The target was a Streptomyces OmpR/PhoB-type domain-containing protein: MTRIPLTPTHWHLVEVLVRNSGRLVSRQQLLEEVWGPSRTTPGHYLRVCMAQLRRKLETDPARPRHFVTAPGKGYRFDP

The starting antibody Fv had these heavy (HC) and light (LC) chains, each numbered sequentially: VH: EVQLVESGGGLVQPGGSLRLSCAASGFFSSNTSMHWVRQAPGKGLEWVAEFNPGKGTTYYADSVKGRFTISADTSKNTAYLQMNSLRAEDTAVYYCARTLHLNILGIYIPLRQYWGQGTLVTVSS VL: DIQMTQSPSSLSASVGDRVTITCRASQSISSNLAWYQQKPGKAPKLLIYSADILKSGVPSRFSGSRSGTDFTLTISSLQPEDFATYYCQQSSSNPYTFGQGTKVEIK

The two are predicted to dock like this:
Amino acid sequence: MTRIPLTPTHWHLVEVLVRNSGRLVSRQQLLEEVWGPSRTTPGHYLRVCMAQLRRKLETDPARPRHFVTAPGKGYRFDP
Amino acid sequence: EVQLVESGGGLVQPGGSLRLSCAASGFFSSNTSMHWVRQAPGKGLEWVAEFNPGKGTTYYADSVKGRFTISADTSKNTAYLQMNSLRAEDTAVYYCARTLHLNILGIYIPLRQYWGQGTLVTVSS
Amino acid sequence: DIQMTQSPSSLSASVGDRVTITCRASQSISSNLAWYQQKPGKAPKLLIYSADILKSGVPSRFSGSRSGTDFTLTISSLQPEDFATYYCQQSSSNPYTFGQGTKVEIK
């Protein structure tokens, strides 16, 4: 039986990306939707969360097929 | 926040027709399946129909096949259920539902489900 | 069509009790089984998908298991807010049939 041990925060991040499937989601939008509009969340939290998602959900986390970085802009989910 | 709102329910005579609508605020994506589920008074849940826009496929329960048609207008974020040749046994609360899903690593994951509050259809003489 | 036979149809239990509800599929559905909770006048709420994966935000007292075509929903310590009707639903093949439901009443 396979389990995907992601935190509530990681599941929320996945939901936002998949809801916008095929579309760029900016770093600012992801930070606001997942952690709220406060400036208390450092931007590196998003980078760490994305790396963790890839380790759990990608066949090859170093060459992601689904959770793709748009350098300098944000992230996108590709189906 | 995504909300689903059903409309179009009401009283209709046997043999009549109704069209139910399910409007969504927010999104329509290829990772979304659209469903109609009904519940007759005092009874359990019955799945009625599915539209999968990612695959372009529709499916129906045998009890409604040939009489009901599910469709969607992506520009309006609205799904429809056209109900023809209505019968007394079609009397139910009709829920629309949407599942945001992920298929990855061979696993189907329902990330989020959205349900409307239901609309009552009464088929009676 | 795949038949989902759910039992019991109703039960009464006290706060703190362990409650077990079962569903049997008429043929193999692998782990394509979901559990829903429905309170009167409300739409169903997903609790468990893929037989044993707890949906985010659902209390850990809920768990699911599979043995062949037999599926079990367990509430380890029943709480007053858990009084509801519970449904299983298979998603292996269309039509995605529901079980008949189990009404859980708190004594």

All structures and outcomes were computed, and none was confirmed by experiment.

The first mutant had aspartate in place of HC Ile104, leucine in place of LC Tyr49 and glutamate in place of LC Asp52. Ile104, in CDR-H3, had rested against target Leu57 and His66, while the LC residues grazed target Trp11 and Arg3, respectively. Judged against the starting parent, the set diminished predicted binding. The mutant could not be placed reliably on the target. A charge beside Leu57 may have been costly, but no substitution was tested alone.

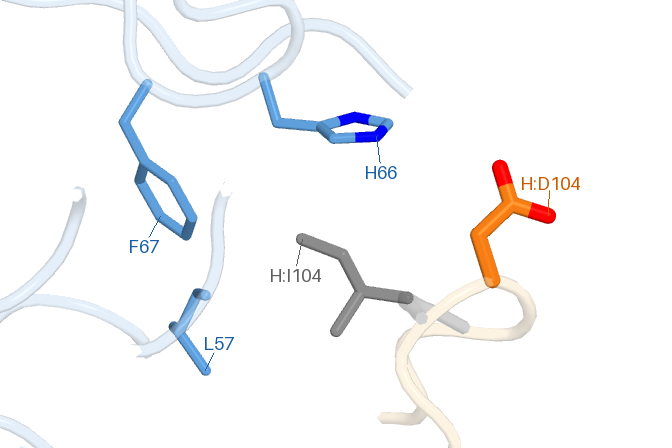
Aspartate (orange) in place of HC Ile104 (gray), with target Leu57, His66 and Phe67 in blue. These views use one predicted model apiece and draw its polar contacts as dashes; a bond that most other predictions lack is treated as absent in the text.

Next came tyrosine in place of HC Leu100, leucine in place of LC Asp52 and tyrosine in place of LC Ile53. Leu100, in CDR-H3, had touched target Glu15, Val18 and Arg19; the two CDR-L2 residues made little or no contact. When introduced together, these greatly impaired modelled binding. No dependable arrangement emerged, and the loss could not be assigned to one substitution.

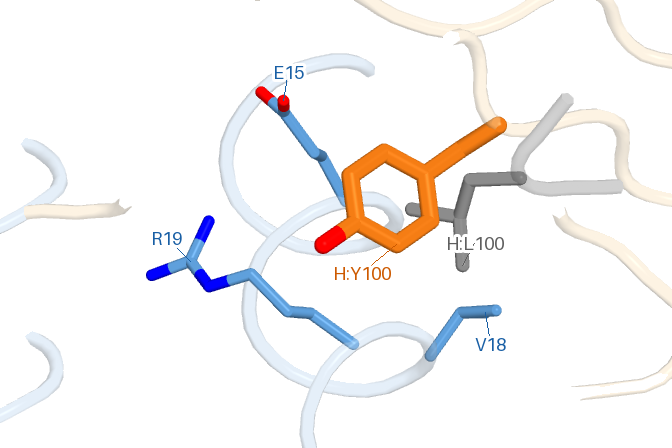
Tyrosine in place of HC Leu100, with target Glu15, Val18 and Arg19.

In CDR-H1, valine went in place of HC Asn31, which had touched target Val18 and hydrogen-bonded to Ser21. With valine, predicted binding weakened. Its contacts were uncertain, but a side chain unable to form that hydrogen bond was a plausible cause.

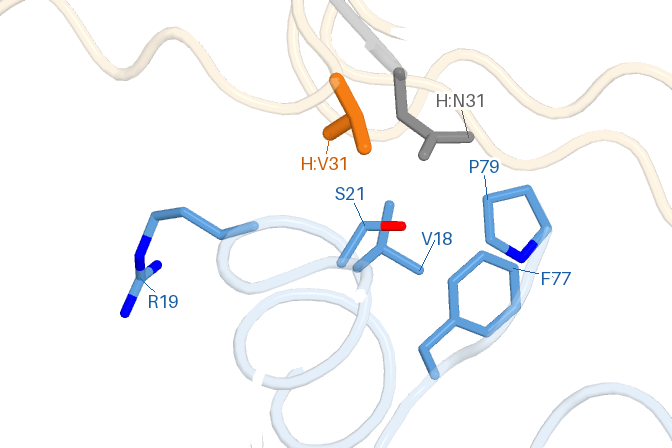
Valine in place of HC Asn31, with target Val18, Arg19 and Ser21.

Arginine was tried in place of HC Leu105, a CDR-H3 residue lying against target Leu57. Compared with the parent, it conferred improved predicted binding and was carried forward. Arginine kept the Leu57 contact. Its charged tip may have suited the polar target loop around Glu58 and Thr59, although no salt bridge appeared.

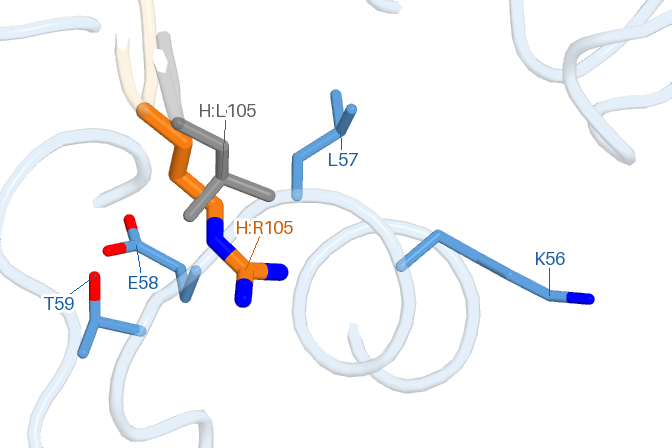
Arginine in place of HC Leu105, with target Lys56, Leu57, Glu58 and Thr59.

Another mutant combined lysine in place of HC Leu102, glutamine in place of HC Tyr114 and threonine in place of LC Tyr49. In CDR-H3, Leu102 had leaned on target Phe77 and Tyr114 had brushed target Glu15 and Arg19; framework Tyr49 had no consistent contact in this parent. Introduced into the binder, the trio severely impaired predicted binding. The geometry was unresolved. Charging the hydrophobic contact with Phe77 was one possible cause.

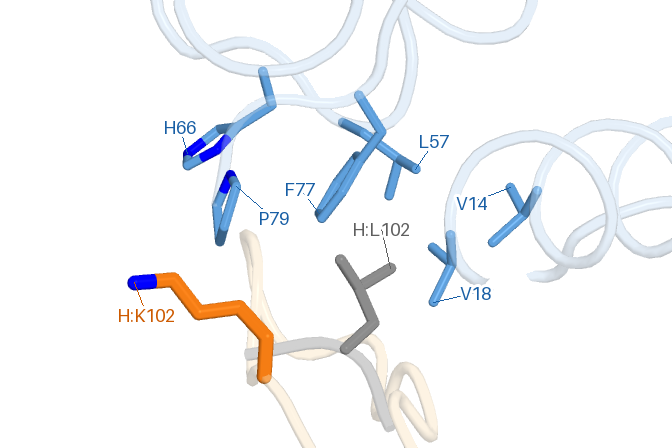
Lysine in place of HC Leu102, with target Val14, Val18 and Phe77.

Methionine went in place of HC Leu111, the CDR-H3 residue covering Trp11, Val14 and Val18 on a target helix. With methionine, modelled binding weakened. It touched target Trp11 and Glu15 but neither valine, and HC Arg112 stopped packing against Glu15. New contacts from LC Ile53 to target Trp11 and LC Ser56 to target His12 did not compensate. Branched leucine probably fitted the valines better.

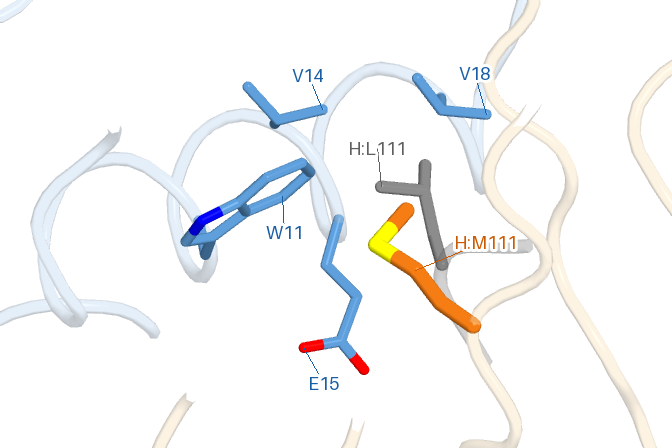
Methionine in place of HC Leu111, with target Trp11, Val14, Glu15 and Val18.

Tyrosine was then put in place of HC Arg105, which had contacted target Leu57. Judged against the parent, it conferred greatly diminished predicted binding. No trustworthy placement was found. A rigid ring may have fitted poorly where both leucine and arginine had been accommodated.

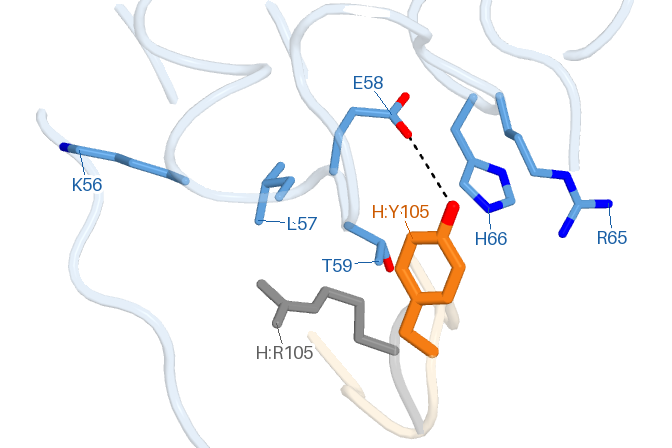
Tyrosine in place of HC Arg105, with target Leu57, Glu58, Thr59 and His66.

Arginine was tested in place of HC Leu100, which in this parent lay against target Val18 and Arg19. When introduced, it sharply impaired computed binding. Its contacts could not be established, but a longer, positive side chain probably suited neither the valine nor the like-charged Arg19.

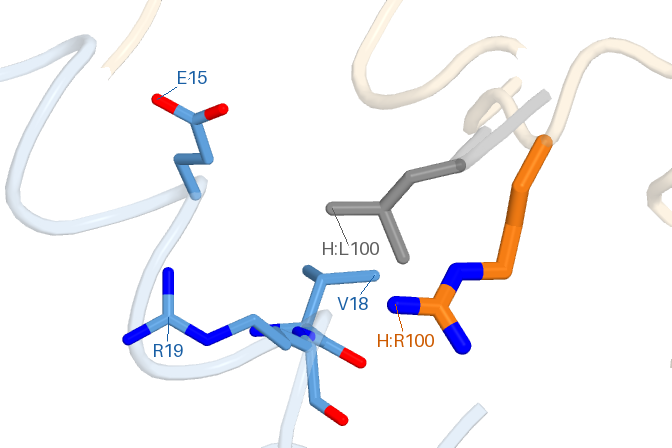
Arginine in place of HC Leu100, with target Glu15, Val18 and Arg19.

Phenylalanine went in place of HC Leu102, the partner of target Phe77. With this substitution, predicted binding weakened. The ring kept that contact and also reached target Val14 and Val18, so the contacts did not explain the decline.

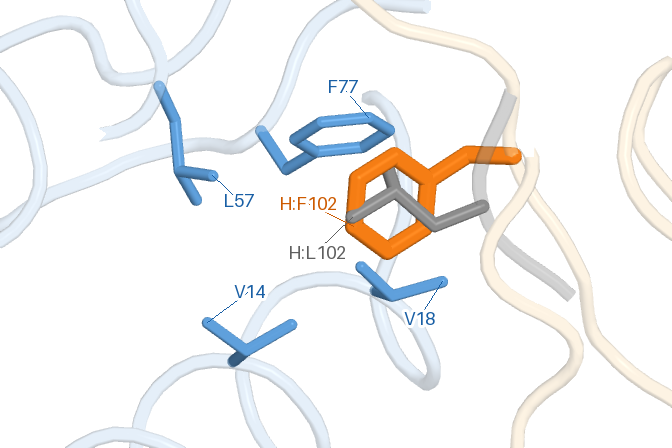
Phenylalanine in place of HC Leu102, with target Val14, Val18, Leu57 and Phe77.

Aspartate was put in place of HC Arg112, which had formed a salt bridge from CDR-H3 to target Glu15. Relative to the parent, it conferred diminished modelled binding. Two negative charges now sat close together. Trading attraction for repulsion likely outweighed a new hydrogen bond and packing between LC Tyr49 and Glu15, and a contact between LC Ile53 and target Trp11.

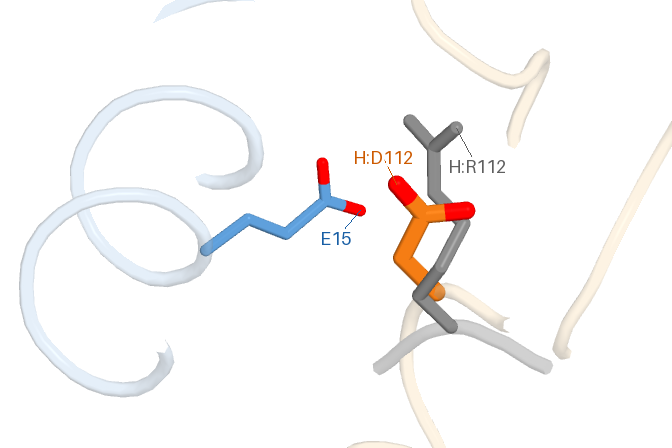
Aspartate in place of HC Arg112, with target Glu15.

The next mutant had phenylalanine in place of HC Leu100, beside target Val18 and Arg19. In this binder, the substitution greatly impaired predicted binding. The complex was poorly defined. Since tyrosine and arginine mutants had fared similarly, the site probably lacked room for side chains larger than leucine, even hydrophobic ones.

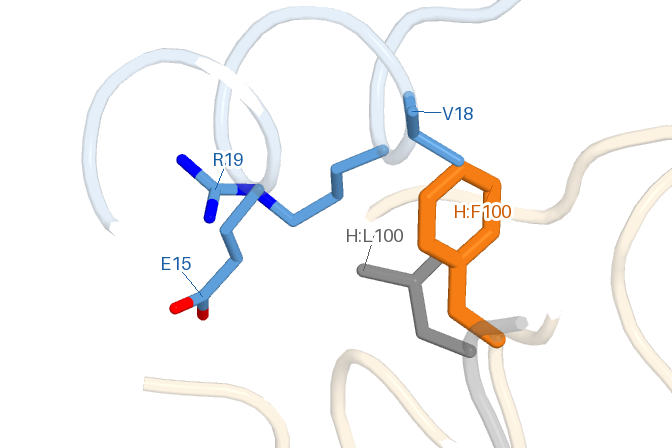
Phenylalanine in place of HC Leu100, overlaid on the parent's pose, with target Glu15, Val18 and Arg19.

Phenylalanine was also tried in place of HC Ile109, a CDR-H3 residue touching target Trp11. With it, predicted binding improved, and this mutant became the parent. The ring reached both Trp11 and Leu57 of the target, and LC Ile53 also met Trp11. The larger side chain apparently bridged two hydrophobic spots.

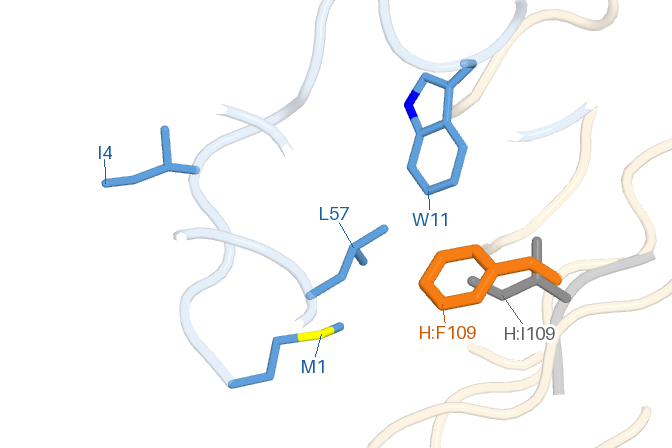
Phenylalanine in place of HC Ile109, with target Met1, Ile4, Trp11 and Leu57.

Serine followed in place of HC Phe109, which had spanned target Trp11 and Leu57. Against the parent, it conferred diminished computed binding. Serine kept only Trp11, while HC Val2 gained contact with target Arg19 and HC Tyr114 hydrogen-bonded to target Glu15. The result again suggested that reaching Leu57 mattered.

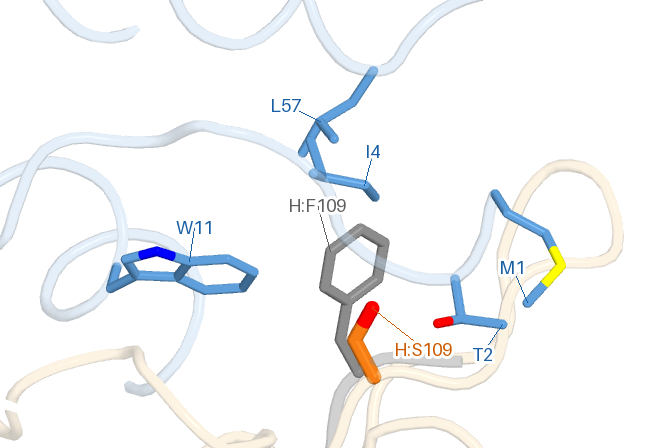
Serine in place of HC Phe109, with target Ile4, Trp11 and Leu57.

One mutant carried threonine in place of HC Phe28 and tyrosine in place of HC Thr32, both in CDR-H1, plus serine in place of HC Asn103 in CDR-H3. None of the old residues had consistently touched the target. Introduced together, they improved predicted binding and were kept. The new residues made no lasting contact either, but their neighbours changed partners. HC Asn31 gained a hydrogen bond to the target's Arg19 backbone, HC Leu102 reached target Val18, and HC Arg105 reached target Thr59. HC Phe27 lost target Arg23, and target Val18 lost its packing with HC Asn31 and its backbone hydrogen bond with HC Ser29. The benefit was probably indirect, through loop shape, and no single substitution could be credited.

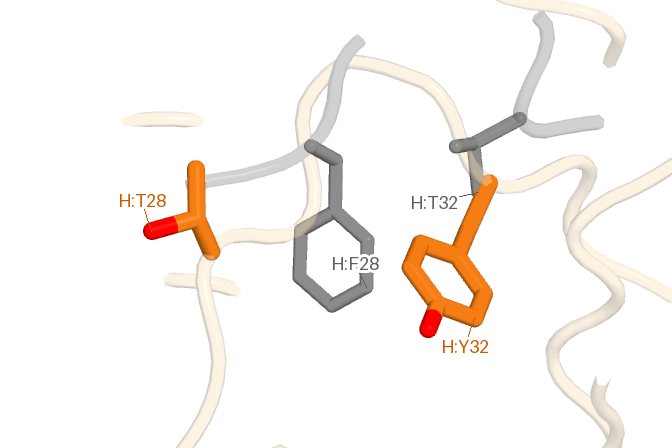
Tyrosine in place of HC Thr32 and threonine in place of HC Phe28, with no target residue near enough to draw.

Leucine in place of HC Ile104 was combined with serine in place of HC Phe109 and aspartate in place of HC Arg112. On the target, the isoleucine had touched Leu57 and His66, the phenylalanine Trp11 and Leu57, and the arginine Glu15. With all three substitutions, predicted binding weakened greatly. No reliable complex formed in the prediction. Serine and aspartate had each been unfavorable alone and likely contributed, leaving leucine's effect unknown.

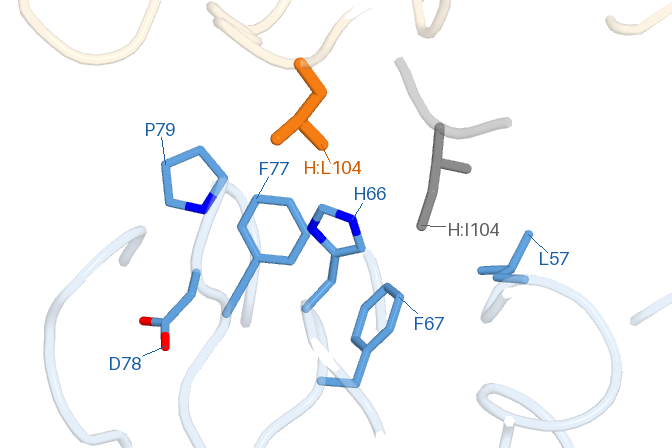
Leucine in place of HC Ile104, overlaid on the parent's pose, with target Leu57, His66, Phe67 and Phe77.

The best design carried HC Thr28, Tyr32, Ser103, Arg105 and Phe109, with the LC unchanged. Its predicted binding was far better than the starting design's, and its interface was modelled with moderate confidence. Its sequence was: VH: EVQLVESGGGLVQPGGSLRLSCAASGFTSSNYSMHWVRQAPGKGLEWVAEFNPGKGTTYYADSVKGRFTISADTSKNTAYLQMNSLRAEDTAVYYCARTLHLSIRGIYFPLRQYWGQGTLVTVSS VL: DIQMTQSPSSLSASVGDRVTITCRASQSISSNLAWYQQKPGKAPKLLIYSADILKSGVPSRFSGSRSGTDFTLTISSLQPEDFATYYCQQSSSNPYTFGQGTKVEIK

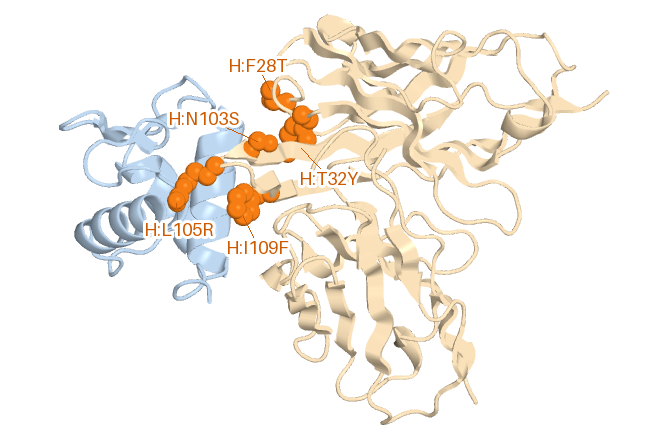
The final complex, with the target pale blue, the binder pale orange and side chains differing from the start as orange spheres.

Overall, the predictions favored a largely hydrophobic CDR-H3 with carefully sized side chains. Leucines at HC 100, 102 and 111 together covered target Trp11, Val14, Val18, Arg19 and Phe77. HC Ile104 met target Leu57 and His66, and an aromatic ring at HC 109 spanned target Trp11 and Leu57. Around these, the predictions favored polar residues: HC Arg112 paired with target Glu15, HC Arg105 beside target Thr59, and HC Asn31 hydrogen-bonded to the target backbone. They disfavored larger side chains at HC 100, phenylalanine at 102, tyrosine at 105, serine at 109, methionine at 111, valine at 31, and a negative charge facing target Glu15.